The target, a Nudix hydrolase domain-containing protein from Bacillota: MQRVDVVYALIYDSEKDKILMVHNVEQNVWSLPGGAVEKGETLEQALVREVKEETGLNAVTGGLVAINEKFFEKQGNHALLFTFQANVVTGKLGAEDEGEISAIEWVDRKIANERFPFYDGGFEPLLEVAIPYKFQPETK

The starting design, a 78-residue minibinder: PERIRATSEEDMERLIRENSGSQVVIVYVDEDGNERVIILPSNSPEARARRRERRERRGGYSEVERYILAHFFGNDDF

The two are predicted to dock like this:
């Protein structure tokens, strides 16, 4: 099996208690912004890129809040999915992938849990925990 | 792209129909404060060609993303 890394961005507005979600056209599924880590990218680079492409927002990565793992045996892939806090710096909602993303919404926890039942116990535990992430620079 | 503010859910549906085929972003904020953005793709031959080229360039990464969403959330028939 070949390993595949995926990142998801948990963008949470704590004042309004809202989570940012995107609608994926082909699958007709709401998800967190995110996607596959491409060759040569760190997890952080992939996250920032996917958030920009799918939401138009420029974000910085916070801590890791969930890891999910799945074997896709028919496709020959071993997937690791990393969910990070992400904090918006600038930008306006829109998508560069106009044919792949059709909608972007800030939604409450109830709607988020109904749309994206990815995490055991829902989104609530992810809002209360974070593990530090650091890309270690190259040493000589 | 052009950004258009919708004033109601019905207005949003009307704006989607009126602007179908044009690259437009429709913005609506409901009474509960939920911001919703609808992204309409261009149907021009140039825009469709650009989207095809992007899919080809990304290749296997786009395929991985699609089957993860389809399989992990039980949407097997997309």
């Amino acid at each position: 099996m070949q390993r595949v890394d995926v990142v998801y961005a948990l963008i949470y507005d704590s004042e309004k208690d809202k989570i940012l979600m995107v609608h994926n056209v082909e699958q007709n599924v709401w998800s967190l912004p995110g996607g596959a880590v491409e060759k040569g990218e760190t997890l952080e680079q992939a996250l920032v890129r996917e958030v920009k492409e799918e939401t138009g927002l420029n974000a910085v990565t916070g801590g890791l809040v969930a890891i999910n793992e799945k074997f896709f045996e028919k496709q020959g892939n071993h997937a690791l999915l990393f969910t990070f806090q992400a904090n918006v710096v600038t930008g306006k909602l829109g998508a560069e992938d106009e044919g792949e993303i059709s909608a972007i919404e800030w939604v409450d926890r109830k709607i988020a849990n109904e749309r994206f039942p990815f995490y055991d116990g829902g989104f609530e535990p992810l809002l209360e925990v974070a593990i530090p992430y650091k890309f270690q620079p190259e040493t000589k | 792209p052009e950004r258009i503010r919708a004033t109601s859910e019905e207005d949003m549906e009307r704006l989607i129909r009126e602007n179908s085929g044009s690259q437009v972003v429709i913005v609506y904020v409901d009474e509960d404060g939920n911001e919703r953005v609808i992204i309409l793709p261009s149907n021009s031959p140039e825009a469709r060609a650009r989207r095809r080229e992007r899919r080809e360039r990304r290749g296997g990464y786009s395929e991985v993303e699609r089957y993860i969403l389809a399989h992990f959330f039980g949407n097997d028939d997309f």

The site had two parts. The binder's third strand paired with the target strand carrying S102 and I104, close to L93 and an acidic loop containing D97 and E98. Binder helix 2 faced target carboxylates, while helix 3 lay across target V6, V29, A36, F72 and F118. None of these binders was made or assayed, so all structures and binding effects are predictions. Each mutant was compared with the parent, meaning the best design up to that point.

The first swap, E35D in strand 3, left predicted binding about the same. The glutamate had rested against target L93, whereas the shorter aspartate only grazed I104, E105 and W106. That contact with L93 seemed dispensable, and the parent stayed.

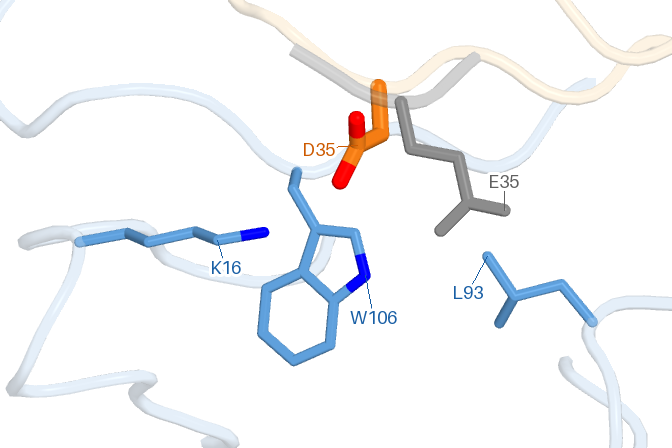
E35D near target K16, L93 and W106, with the old side chain gray, the new one orange and target residues blue. Throughout, dashed lines are the polar contacts of just the one model drawn; a bond that most other predictions lack is treated as absent in the text.

With E65D, L69N and F73N together in helix 3, the modelled interface deteriorated. D65 kept the glutamate's contacts with target G35 and A36. N69 exchanged packing against target N24, Q27 and V29 for a hydrogen bond to Y8, and N73 lost target P117 and F118. Less nonpolar contact was a plausible cause, but no single swap could be blamed.

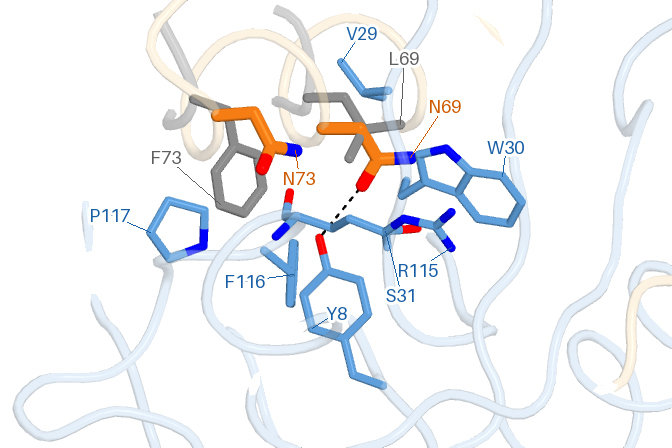
F73N and L69N beside target Y8, V29, F116 and P117.

V25M, in strand 2, was disfavored by the calculation. Valine had scarcely reached target L93. Methionine reached target G94, but binder I39 lost its own contact there, suggesting that the longer side chain displaced a useful neighbor.

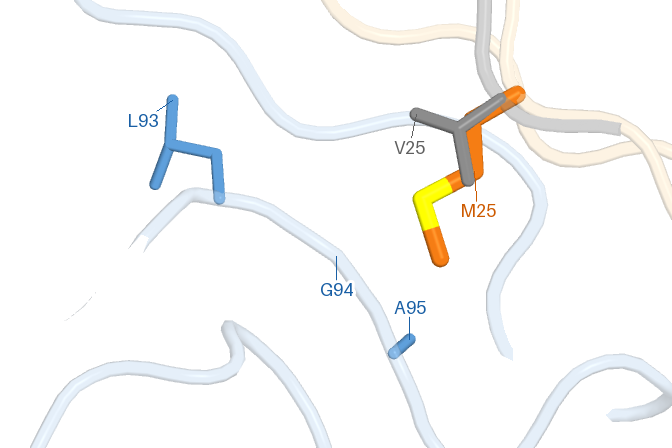
V25M next to target L93, G94 and A95.

The strand 3 mutant R36Y was expected to be a weaker binder. Tyrosine still lay against target E105 but, being uncharged, could not reproduce arginine's salt bridge. The backbone hydrogen bond from binder S42 to target E98 also disappeared.

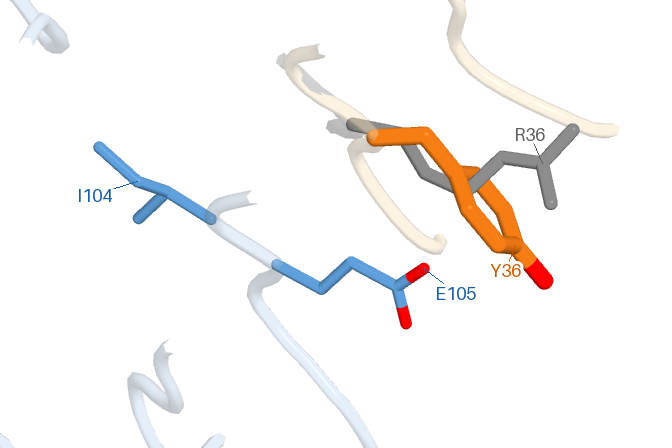
R36Y with target I104 and E105.

For R3H, in strand 1, the predicted effect was negative. Histidine preserved both the packing against target K92 and the hydrogen bond to the L93 backbone. Binder E35 lost touch with L93, but E35D had tolerated that, so the contacts left this result unexplained.

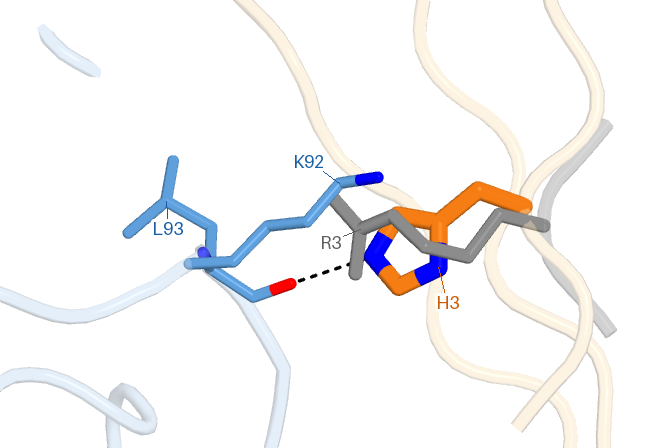
R3H beside target K92 and L93.

A mutant combining E35L, V37L and F78L was predicted to bind more weakly. Binder V37 had packed against target L93 and paired with I104 through the backbone. Leucine did neither, L35 also left L93, and the binder shifted on the target. Position 78 had no stable contact before or after. Disturbed strand pairing was a likely contributor.

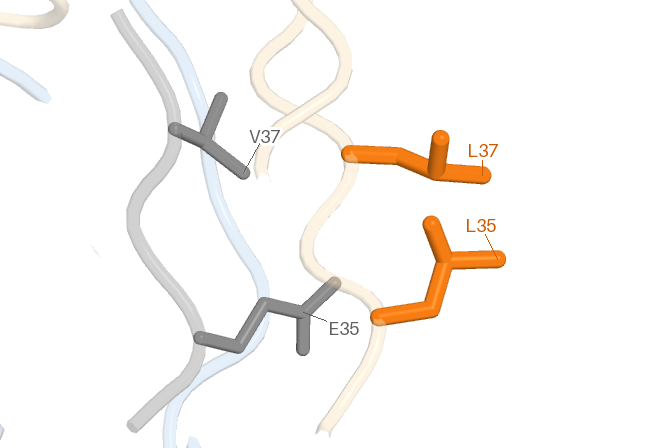
V37L and E35L, with the old binder laid onto the new pose and no target residue close enough to draw.

The calculation disfavored L40M, R66Q and F73W as a set. In helix 3, glutamine gave up arginine's salt bridge to target E26, and tryptophan, despite its size, kept only target V29 of phenylalanine's four partners. Position 40, in strand 3, lost a marginal contact with target E98.

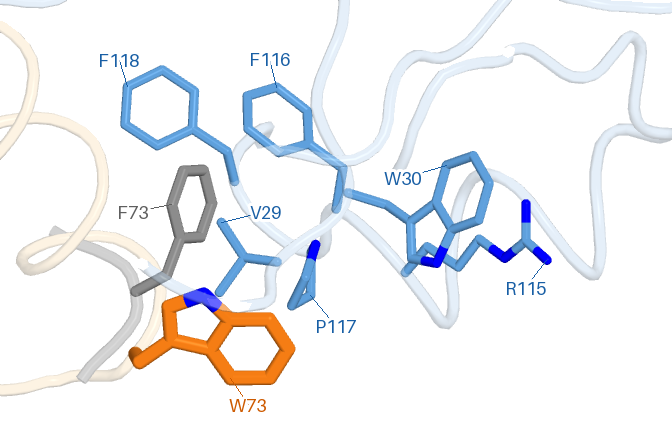
F73W near target V29, F116, P117 and F118.

The loop swap Q23D had no clear predicted effect and was not kept. Glutamine had touched target E98, while aspartate made no lasting contact, as might be expected between like charges. The S42 hydrogen bond to E98 was lost here too, so that loss alone probably did not explain the R36Y result.

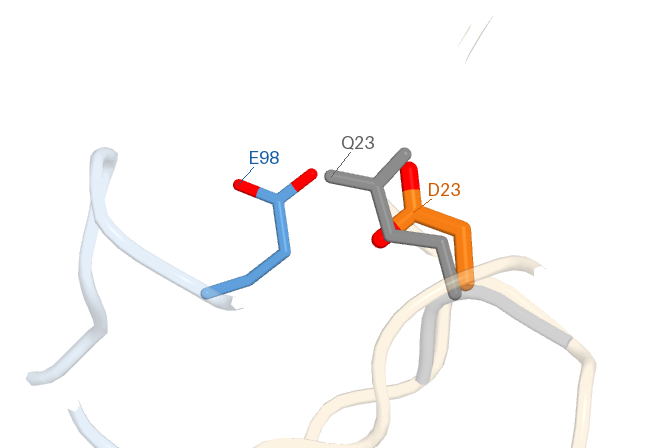
Q23D and target E98.

When F73N was made alone, the modelled interface improved, and this mutant became the parent. Asparagine retained only target V29, letting go of F116, P117 and F118. However, binder F72 picked up target F116, and the backbone of binder D77 formed a hydrogen bond to target K74. Removing the ring may have let the helix end settle differently. The earlier triple mutant containing F73N had therefore probably suffered from its other swaps.

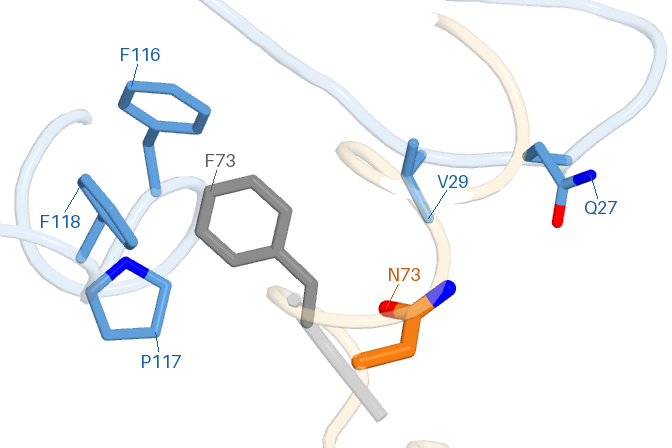
F73N among target Q27, V29, F116, P117 and F118.

Adding Q23R, N34V and S62A gave a design predicted to bind more tightly, and all three were carried forward. R23 formed a salt bridge with target E98. In strand 3, V34 traded asparagine's hydrogen bond to target K18 for nonpolar contact with W106. Position 62, in helix 3, had no steady partner either way. Both new interactions made chemical sense, but their shares of the gain could not be separated.

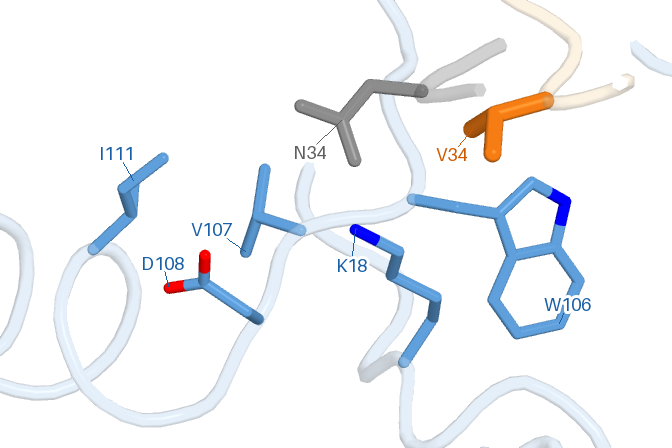
N34V near target K18, W106 and I111.

E35Q, E65D and L69N together had a strongly negative predicted effect. Q35 and D65 maintained the contacts of the glutamates they replaced, while N69 again abandoned target N24, Q27 and V29 for a hydrogen bond to Y8. Farther away, binder R23 lost its salt bridge and P41 left target E98 and G99, so the disturbance was not just local.

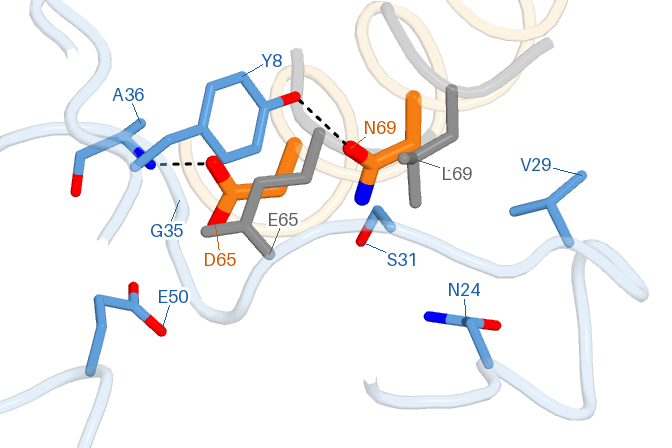
E65D and L69N with target Y8, N24, V29, A36 and E50.

The mutant bearing R54L, Y61F and R66K was expected to be a much weaker binder. R54, in helix 2, had formed salt bridges with target E53, D97 and E100, which leucine could not do. In helix 3, F61 lacked tyrosine's hydroxyl and lost the hydrogen bond to the target K39 backbone. K66 kept its charge but moved from target E26 to Q27. These polar losses may well have added up.

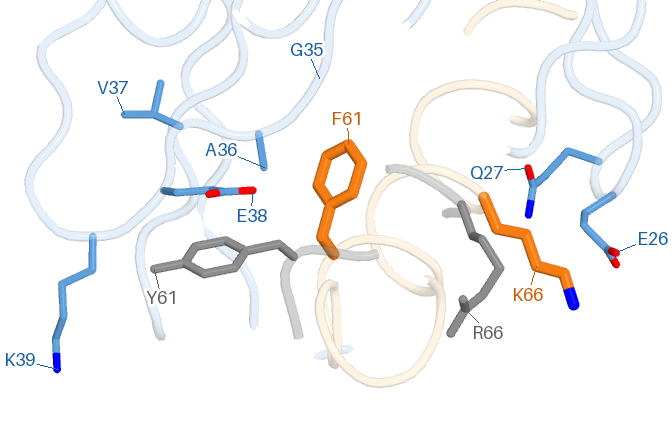
Y61F and R66K near target E26, Q27, A36, E38 and K39.

Under I39K, R51I and Y67L, the modelled interface deteriorated. K39 kept the strand pairing with target S102 and gained a hydrogen bond to the E96 backbone, but no longer packed against A95 and I104. I51, in helix 2, forfeited a salt bridge to target E98. L67, in helix 3, still touched target F72 and Q75 but could not hydrogen-bond to N77. One new polar contact apparently did not cover these losses.

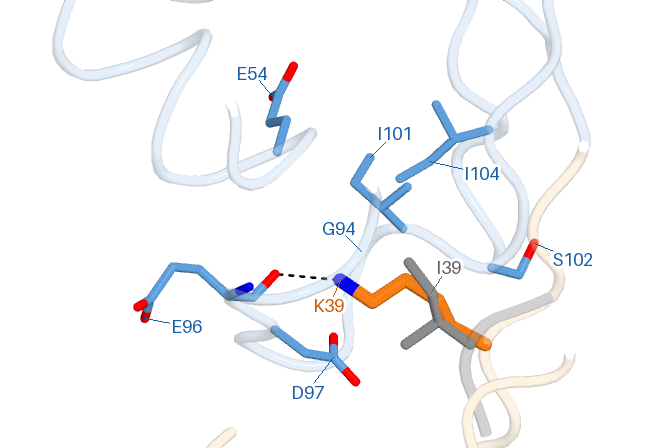
I39K among target G94, E96, S102 and I104.

Predicted binding was essentially unchanged by R23N, so arginine stayed. Asparagine still touched target E98 without the salt bridge. This suggested that the bridge added little, and that the earlier gain from three swaps did not rest on it alone.

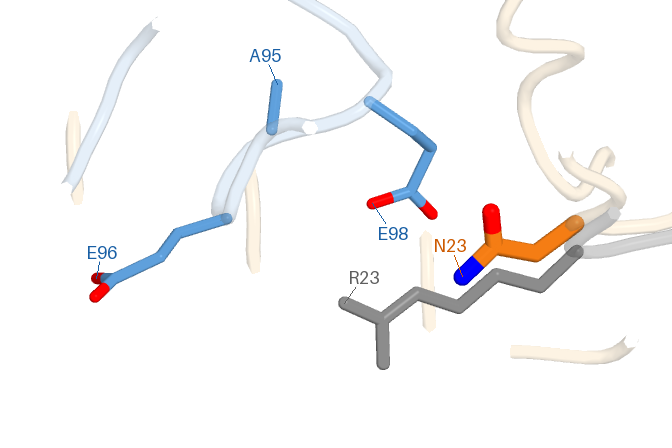
R23N beside target A95, E96 and E98.

Y67F, L69F and H71N, all in helix 3, were heavily disfavored by the calculation. F67 lost the hydrogen bond to target N77, F69 moved from target N24 and Q27 toward S31 and F116, and N71 no longer lay against target K70 and F72. The whole binder shifted, breaking the salt bridges from its R54 to D97 and its R58 to E38. The reshaped helix face probably no longer suited the original position.

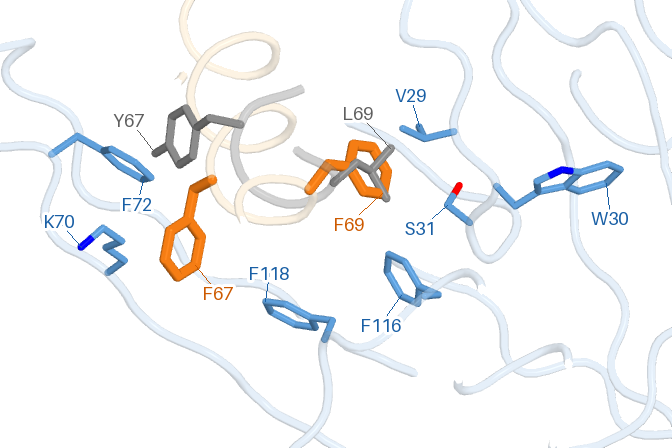
L69F and Y67F near target V29, S31, K70, F72 and F116, with the old binder laid onto the new pose.

A design with R23L, V37L and F78N was predicted to bind far more weakly. L23 left target E98, and position 78, in the tail, lost a backbone hydrogen bond to target Q75. L37 kept its strand pairing this time but stopped packing against target I104. Both mutants with V37L had now lost ground, consistent with β-branched valine suiting the strand, although that swap was never isolated.

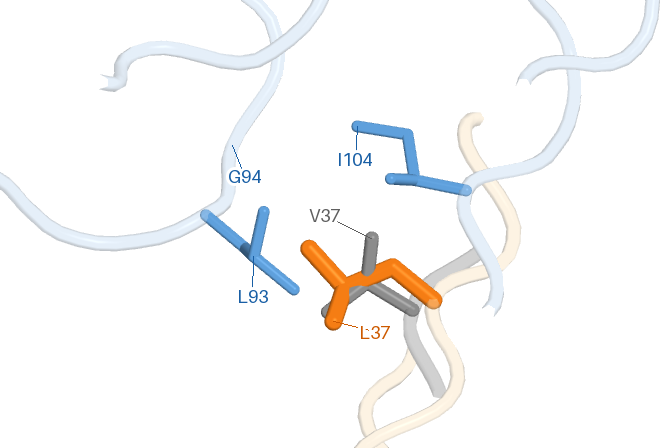
V37L with target L93, G94 and I104.

The modelled interface deteriorated sharply with R66H, H71V and N73I. H66 replaced the salt bridge to target E26 with a hydrogen bond to Q27, while V71 and I73 kept their predecessors' partners. Binder P41 also came away from target E98 and G99. These changes only partly accounted for so large a drop.

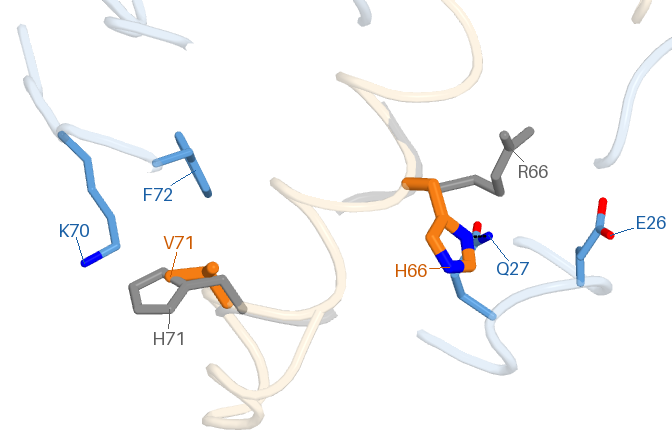
H71V and R66H beside target E26, Q27, K70 and F72.

L69N on its own was expected to give a weaker binder. Of leucine's partners, target N24, Q27 and V29, asparagine held only V29. The binder shifted, and its R23 switched from target E98 to D97. Leucine thus appeared to help seat helix 3, and its loss probably contributed in both triple mutants that contained L69N.

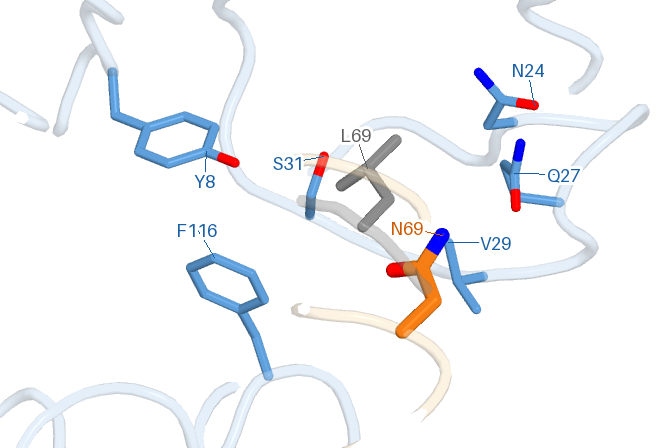
L69N among target Y8, N24, Q27 and V29.

The best design overall carried Q23R, N34V, S62A and F73N, and was predicted, with a confidently modelled interface, to bind more tightly than the start: PERIRATSEEDMERLIRENSGSRVVIVYVDEDGVERVIILPSNSPEARARRRERRERRGGYAEVERYILAHFNGNDDF

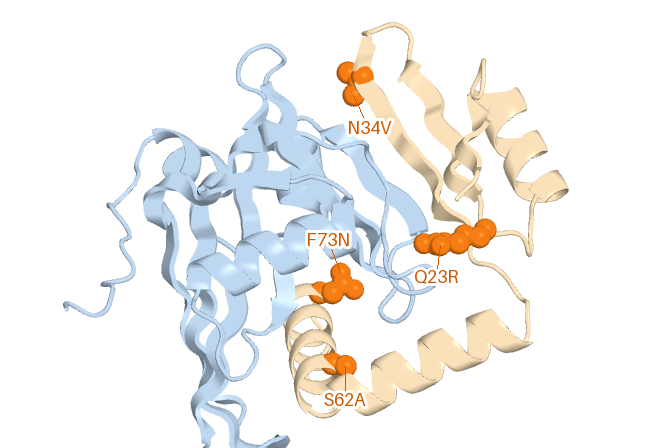
The final complex, with the target pale blue, the binder pale orange and side chains that differ from the start as orange spheres.

For this target, the predictions favor a binder strand paired with target S102 and I104, with branched nonpolar side chains at binder V37 and I39 and perhaps valine at 34 against target W106. On helix 3, single swaps support leucine at 69 and asparagine over phenylalanine at 73. Combined swaps suggest keeping the hydrogen-bonding tyrosines at 61 and 67, while I68 and F72 supply nonpolar contacts that were never varied.

The calculations also favor arginines facing the target's acidic residues: binder R36 at E105 and, less directly, R51 at E98, R54 at E53, D97 and E100, and R66 at E26. Binder positions 23 and 35 appear more tolerant. They disfavor histidine at 3, methionine at 25, tyrosine at 36 and asparagine at 69, along with combinations that disturb the strand pairing or shift the binder on the site.